# A nanobody against the FKBP-type domain of trigger factor

The site on this target, the FKBP-type PPIase domain of trigger factor from Thioalkalivibrio sulfidiphilus, mixes aromatic and aliphatic side chains with loops carrying both positive and negative charges. A binder has to cover the greasy surface while accommodating the charges and exposed backbone around it. All structures and binding effects described here are model predictions, not experimental findings.

Target sequence: GDQVIVDFDGSLDGEAFEGGKGEAMPVELGEGRMLAAFEDQLNGMKPGDEKTIDVPFPEDYPAENLKGKTAQFAIKVREVKEPTLP

Starting nanobody: QVQLQESGGGLVQAGGSLRLSCTASGRIDSNYLVGWFRQAPGKEREFVATVIWGGSNTDYADSVKGRFTISRDNAKNTVYLQMNSLKPEDTAVYYCAAINILSEMRPENVDYWGQGTQVTVSS

Predicted starting complex, target first:
């Protein structure tokens, strides 16, 4: 699938949290590597698009500050790299 | 490019302790979890413990809670796993791992693996 390069800035109840901010993160769409709520929201986005999404973390997620919580992520797409067709 | 180097493995009797170290060469972004997976012979790699890189939040597998402690030394770019009250069931190769906080937490989604260090707990 496509690769998207994103910036993200996450919050819990309006407060920044450890590990919640990233820049120029590559995401391979359709590979199931990222949490589904995050990865699915990137489909169809174009460079320059911005969206704020809710990402629910599993109850057994291995980060104590995130287990069972829903964080809000402000996302900005930098690039979309599509397969080249003849 | 990040490389992870483990050390501190060895042979220890049941009830004993070991401390593993994992030193990162290069920059790990603050949105990563760094920690440990282990693999016993004939089994799949399983989660052991993590800490948020650049922070203090941790988590542990149920099988090691109360016995293992993960910690971090920012100045040395190093994560430690203090393993107390070791059991023969803890025998495995222990791998340092770095994984994005937004990833599904499975071994195939780990971005950087160490080479592994053997821990053997004799009965």
């Amino acid at each position: 699938g496509d690769q998207v390069i994103v910036d993200f800035d996450g919050s819990l109840d309006g407060e920044a949290f450890e590990g919640g901010k990233g820049e120029a993160m590559p995401v391979e769409l359709g590979e199931g590597r990222m949490l589904a709520a995050f990865e699915d929201q990137l489909n169809g986005m174009k460079p320059g698009d911005e969206k704020t999404i809710d990402v629910p973390f599993p109850e057994d997620y291995p980060a104590e500050n995130l287990k069972g919580k829903t964080a809000q992520f402000a996302i900005k797409v930098r690039e979309v790299k599509e397969p080249t067709l003849p | 490019q990040v490389q992870l180097q483990e050390s501190g493995g060895g042979l220890v009797q049941a009830g004993g302790s070991l401390r593993l170290s994992c030193t990162a060469s290069g920059r790990i972004d603050s949105n990563y979890l760094v920690g440990w997976f282990r693999q016993a012979p004939g089994k799949e790699r399983e989660f052991v413990a993590t800490v948020i890189w650049g922070g203090s939040n941790t988590d542990y597998a149920d099988s090691v809670k109360g016995r293992f402690t993960i910690s971090r030394d920012n100045a040395k770019n190093t994560v430690y796993l203090q393993m107390n009250s070791l059991k023969p069931e803890d025998t495995a190769v222990y791998y340092c791992a770095a994984i994005n906080i937004l990833s599904e937490m499975r071994p195939e989604n780990v971005d950087y693996w160490g080479q592994g260090t053997q821990v053997t707990v004799s009965s």

Numbering is sequential along each chain rather than by an antibody scheme. Every change is made in the nanobody, and each design is compared with the template, the best design up to that point.

## N57S

The predicted verdict on N57S is an equivalent binder. In CDR2, Asn57 hydrogen-bonds to target Glu18 through both backbone and side chain. Serine keeps the backbone bond and turns its hydroxyl to target Asn65, apparently an even exchange. The starting nanobody remains the template.

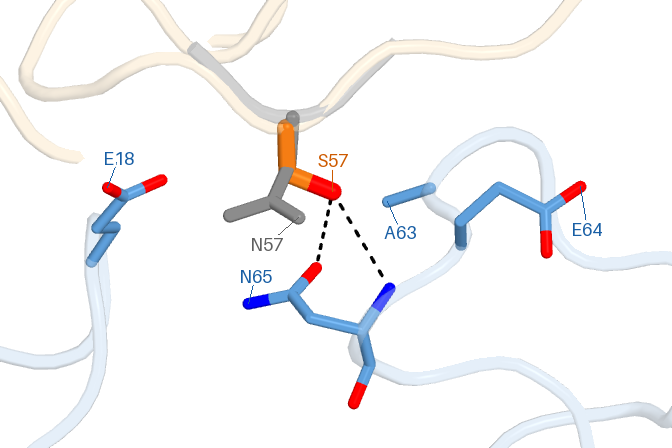
N57S near target Glu18 and Asn65, with the old side chain in gray, the new one in orange and target residues in blue. Each close-up shows one of several predicted models, with close polar atoms joined by dashes; the discussion ignores those that don't recur across predictions.

## E104F + N109Q

With E104F + N109Q in place, the nanobody is predicted to bind worse. Both CDR3 positions engage target Arg33. Phe104 keeps the backbone bond to it, but its side chain moves from Arg33 toward target Met34. Gln109 loses the hydrogen bonds that asparagine makes there, and binder Arg106 releases target Gly32. A looser hold on this loop may explain the decline, and the pair is dropped.

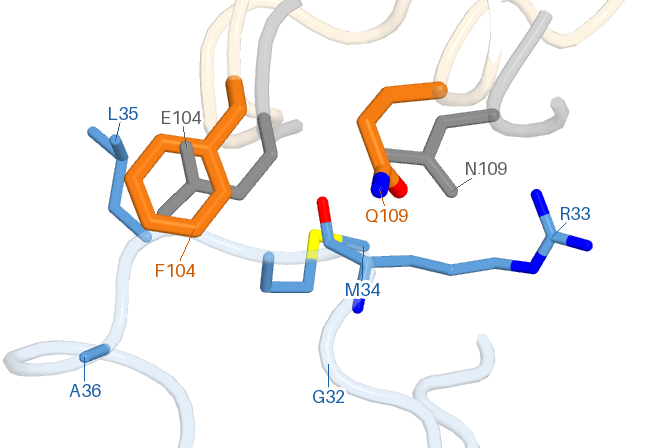
E104F + N109Q beside target Gly32, Arg33, Met34 and Leu35.

## T50A + L102Q

T50A + L102Q makes predicted binding far weaker, with no reliable placement of the nanobody. In the template, Thr50 of CDR2 hydrogen-bonds to the backbone of target Pro62, and Leu102 of CDR3 sits among target Phe8, Phe38 and Phe73. Alanine removes the hydroxyl, while glutamine would put a polar amide in an aromatic pocket. Either could contribute, and neither is kept.

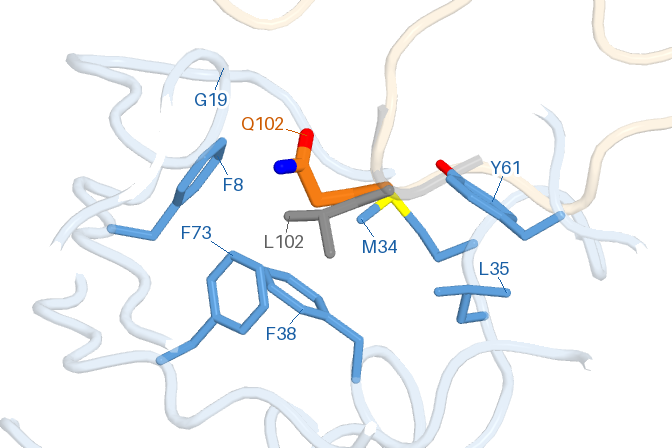
L102Q with target Phe8, Phe38, Phe73 and their neighbours.

## N31M + S103D

In predicted binding, the N31M + S103D design is impaired. Met31 in CDR1 stays against target Phe8 and exchanges Gly19 for Met25. In CDR3, Ser103 only grazes the target, whereas aspartate forms a salt bridge with Arg33 as binder Glu104 loses its packing there. The neighbouring acids may compete for that arginine, though the methionine could also be responsible. The template stands.

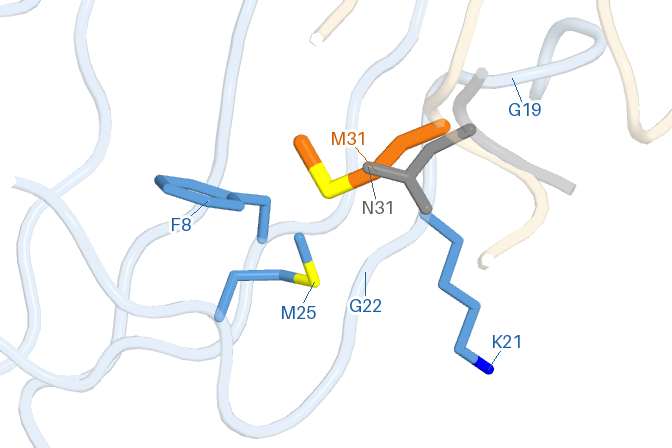
N31M near target Phe8, Gly19 and Met25.

## T50N + S103E

Owing to T50N + S103E, the modelled complex weakens. Asn50 preserves the bond to target Pro62, and Glu103 reaches target Met34 and forms a salt bridge with Arg33. The added contacts do not explain the loss. Still, a second design with an acid at 103 has declined, hinting that the position suits charge or bulk poorly. Both changes are discarded.

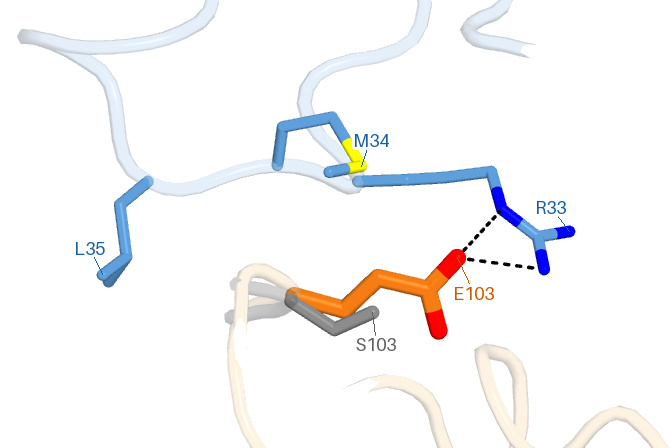
S103E beside target Arg33, Met34 and Leu35.

## D59Y

If D59Y is made, the nanobody is expected to bind about equally well. Asp59 in CDR2 pairs with target Lys67 but also lies near the like charge of Glu64. Tyrosine removes both effects, rests against target Pro62 and Ala63, and hydrogen-bonds to Asn65. Binder Lys65 gains a salt bridge with target Glu64, while binder Thr50 loses its bond to Pro62. These shifts seem to cancel, and Asp59 stays.

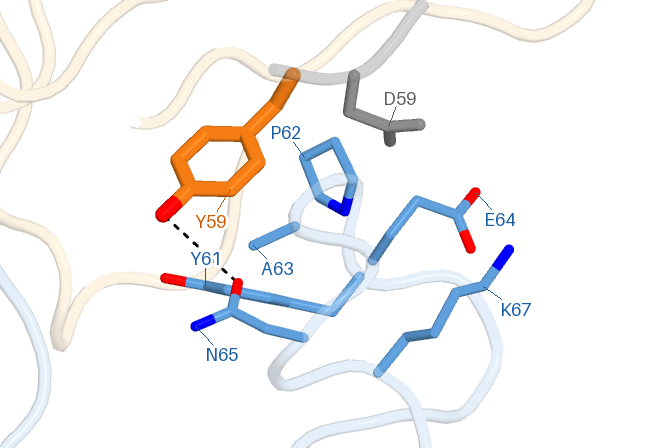
D59Y among target Pro62, Ala63, Glu64, Asn65 and Lys67.

## T58K + L102V

For T58K + L102V, the prediction is a comparable binder. Position 58 in CDR2 only skims target Glu64, even as lysine. Val102 gives up target Phe8 for Met25 but retains Phe38, Phe73 and the backbone bond with Leu35. The pocket appears to accept a smaller hydrophobic residue, though the pair earns no place in the template.

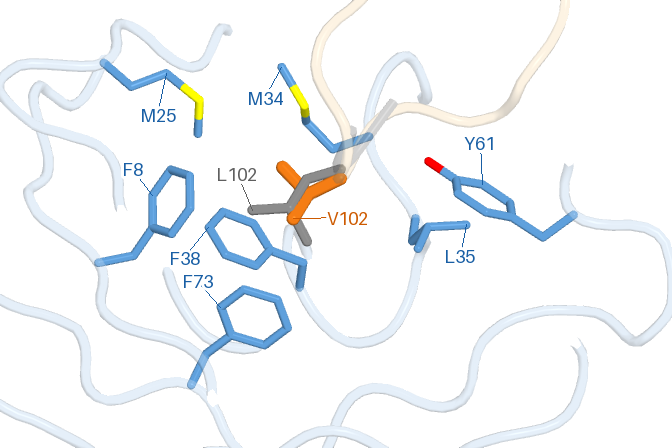
L102V among target Phe8, Met25, Phe38 and Phe73.

## S56N + T58I

With S56N + T58I, modelled binding is about the same. CDR2 residue 56 bonds to target Glu18 through its backbone, which asparagine does as readily as serine. Ile58 remains at the fringe of target Glu64. Neither side chain seems to add much, and neither is adopted.

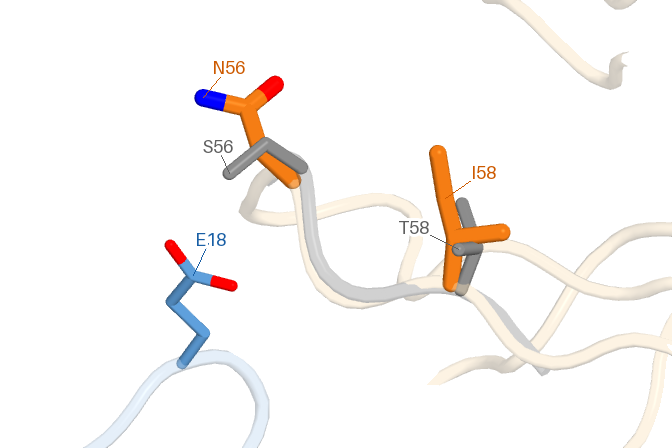
S56N + T58I, shown with target Glu18.

## S30A + N109Y

S30A + N109Y makes no clear difference to predicted binding. Position 30 in CDR1 hardly reaches the target with either residue. Tyr109 lies along target Gly32 and Arg33, keeps its backbone bond to Arg33, and bonds to the Gly32 backbone as binder Arg106 lets go. The loop stays held by a different arrangement, and the template is unchanged.

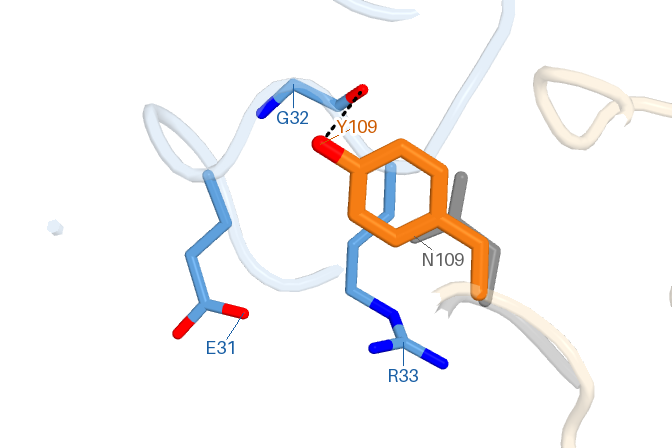
N109Y alongside target Glu31, Gly32 and Arg33.

## L33V + I101H

Binding is predicted to be severely impaired for L33V + I101H, and no dependable complex emerges. In the template, Leu33 of CDR1 brushes target Pro62 and Ala63, while Ile101 of CDR3 fits against Gly19 and Leu66 and bonds to Tyr61 through its backbone. A flat, polar imidazole may suit that spot badly, but shortening residue 33 could matter too. The pair is set aside.

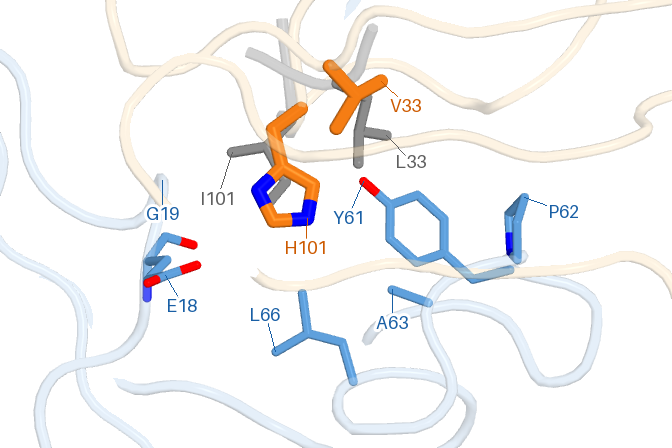
L33V + I101H with target Gly19, Tyr61, Pro62, Ala63 and Leu66.

## N31D + M105P

Through N31D + M105P, the predicted complex strengthens. Asp31 stays against target Phe8 and shifts from Gly19 to Gly22. Pro105 in CDR3 covers target Tyr61 and Pro62, as methionine does, and binder Lys65 no longer sits near the like charge of target Lys67. Proline may stiffen the loop in its bound shape, although the two changes cannot be credited separately. This design becomes the template.

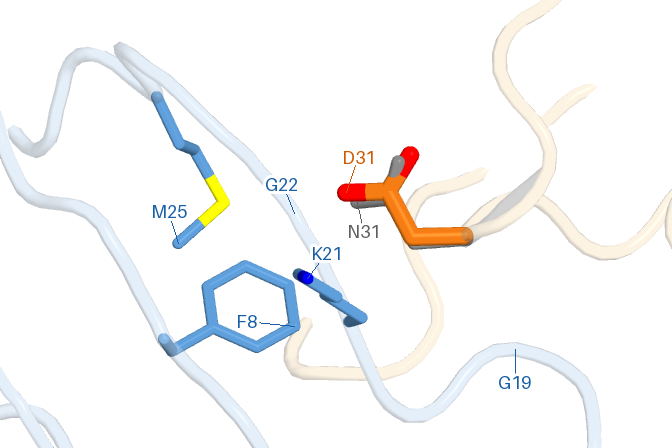
N31D near target Phe8, Gly19 and Gly22.

## S56R + N57S

If S56R + N57S is introduced, the nanobody is expected to bind about as well as the template. Despite its opposite charge, Arg56 forms no salt bridge with target Glu18. Both CDR2 positions lose their bonds to that residue, and binder Ile52 loses its packing there. Ser57 instead bonds to target Glu64 and Asn65, which may compensate. The pair is not retained.

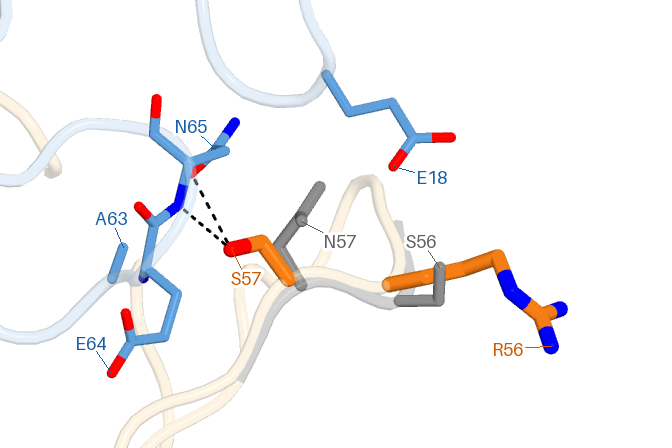
S56R + N57S near target Glu18, Glu64 and Asn65.

## D59N + S103W

The computed verdict on D59N + S103W is an impaired binder. Asn59 avoids repulsion from target Glu64 but reduces the Lys67 salt bridge to a hydrogen bond. Trp103 leans on target Arg33 and Met34, while binder Asn109 loses its bond to the Arg33 backbone. Since D59Y gives up the salt bridge at no evident cost, bulk at 103 is the likelier cause. The template stands.

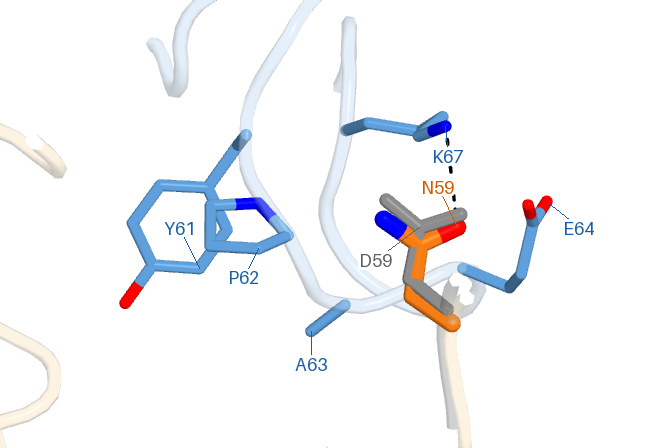
D59N beside target Pro62, Ala63, Glu64 and Lys67.

## N109K + D111R

With N109K + D111R in place, the nanobody is predicted to bind better. Lys109 reaches the backbone of target Glu31, lies against Gly32 and bonds to Arg33 through its own backbone. Also in CDR3, Arg111 gives up aspartate's salt bridge and scarcely meets Arg33. Elsewhere, binder Leu33 settles against target Pro62 and Ala63, and Asp59 bonds to the Ala63 backbone. The new backbone bonds and packing may outweigh an exposed ion pair. Both changes enter the template.

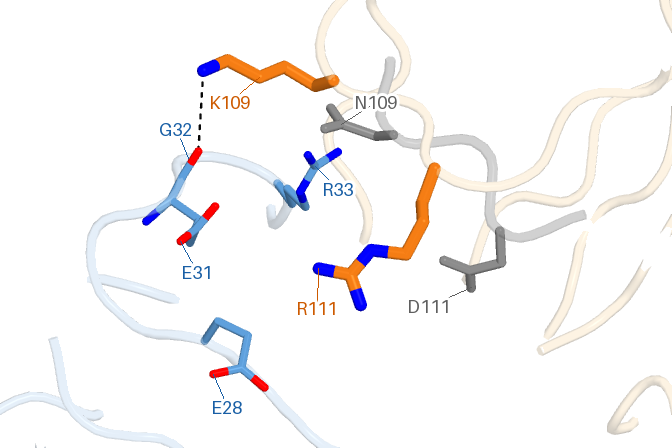
N109K + D111R near target Glu28, Glu31, Gly32 and Arg33.

## L102Q + P105Y

L102Q + P105Y makes computed binding far weaker, leaving no trustworthy bound arrangement. In the template, Leu102 contacts target Phe8, Phe38, Val55 and Phe73, and Pro105 rests on Tyr61 and Pro62. Tyrosine adds bulk and removes proline's constraint. Both designs containing Gln102 collapse, which points to the cost of burying an amide, although it is never tested alone. Neither change is kept.

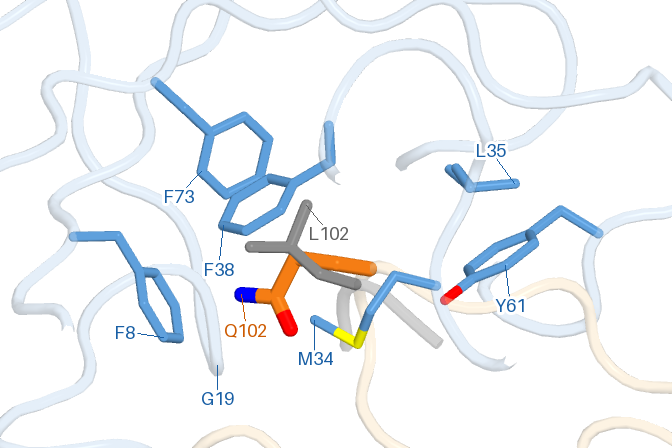
L102Q with target Phe8, Leu35, Phe38 and Phe73.

## I101L

In predicted binding, the I101L design is greatly impaired. Leucine keeps target Gly19, Leu66 and the bond to Tyr61, but exchanges Phe8 for Phe17 and Phe57. Binder Leu33 slips from target Pro62 and Ala63 toward Tyr61, and Asp31 leaves Gly22. The contacts hardly account for so large a drop, but isoleucine's branching near the backbone may set the loop's shape. Ile101 stays.

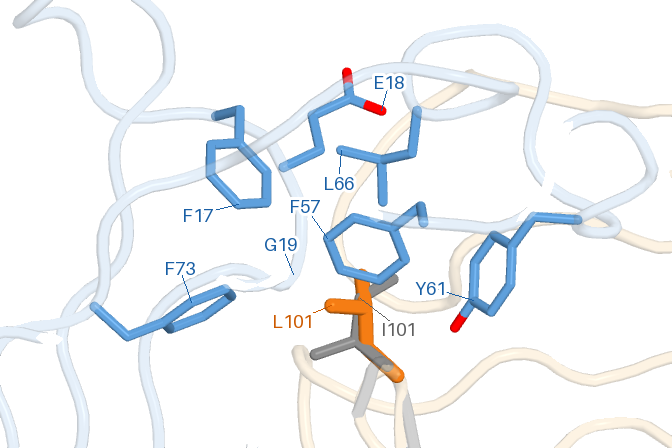
I101L among target Phe17, Gly19, Phe57, Tyr61 and Leu66.

## V110Y

Owing to V110Y, the modelled complex weakens. This CDR3 position is marginal to the interface, and tyrosine merely grazes target Arg33 and Pro62. However, binder Asn100 and Ser103 lose their backbone bonds to target Tyr61, suggesting that the large ring disturbs the loop. Valine is retained.

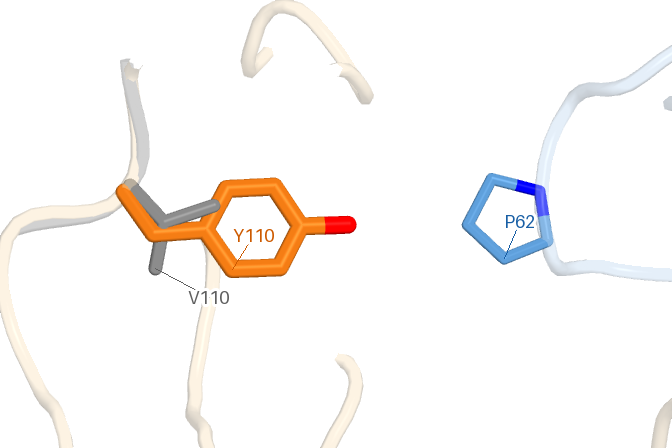
V110Y near target Pro62.

## S103G

If S103G is made, the nanobody is expected to bind better. Glycine preserves the backbone bond to target Tyr61, and binder Asn100 gains contact with target Met34. Removing the side chain may relieve crowding or permit a more favorable turn, consistent with the declines in designs carrying aspartate, glutamate or tryptophan here. The change is kept.

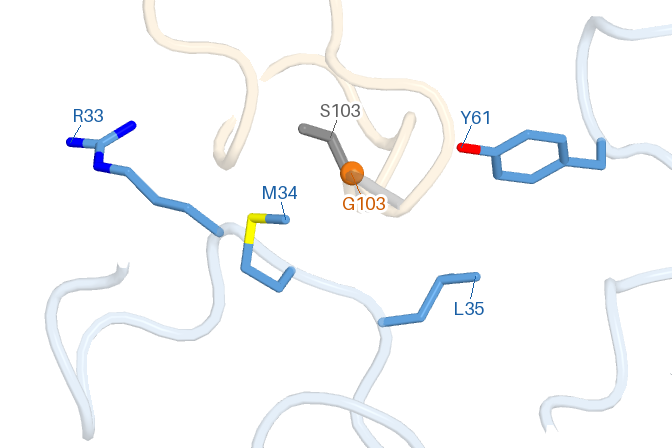
S103G beside target Arg33, Met34, Leu35 and Tyr61.

## The resulting nanobody

The best design overall carries N31D + S103G + M105P + N109K + D111R. It is predicted to bind far better than the starting nanobody, with a confidently modelled interface.

Final sequence: QVQLQESGGGLVQAGGSLRLSCTASGRIDSDYLVGWFRQAPGKEREFVATVIWGGSNTDYADSVKGRFTISRDNAKNTVYLQMNSLKPEDTAVYYCAAINILGEPRPEKVRYWGQGTQVTVSS

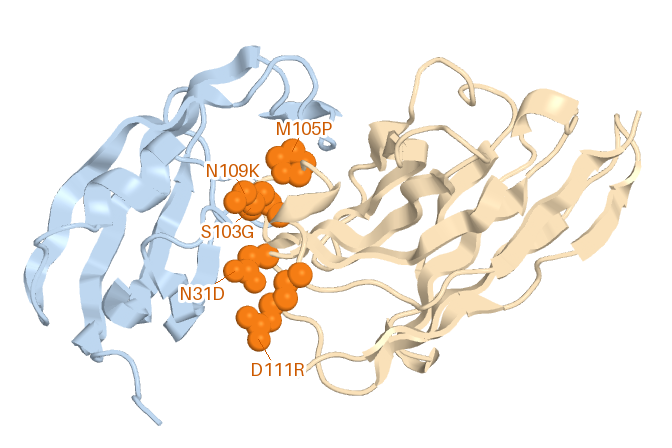
The whole final complex, with the target in pale blue, the binder in pale orange and side chains that differ from the start as orange spheres.

## What this target wants

The predictions favor an interface centred on CDR3. Binder position 101 wants isoleucine against target Phe8, Gly19 and Leu66, and even leucine substitutes poorly. Position 102 wants an aliphatic side chain, leucine or apparently valine, against target Phe38 and Phe73. Glycine is preferred at 103, with the loop's backbone bonded to target Arg33, Leu35 and Tyr61.

Around this core, the models favor Asp31 together with Pro105, and Lys109 together with Arg111, even though Arg111 ends up against the like charge of target Arg33. CDR2 holds target Glu18 and the stretch from Pro62 to Lys67, and tolerates varied residues at 56 through 59.

The predictions argue against polar residues at 101 or 102, acidic or bulky ones at 103, and a large ring at 110. They give no support to pursuing salt bridges with target Arg33 at the expense of the loop's fit.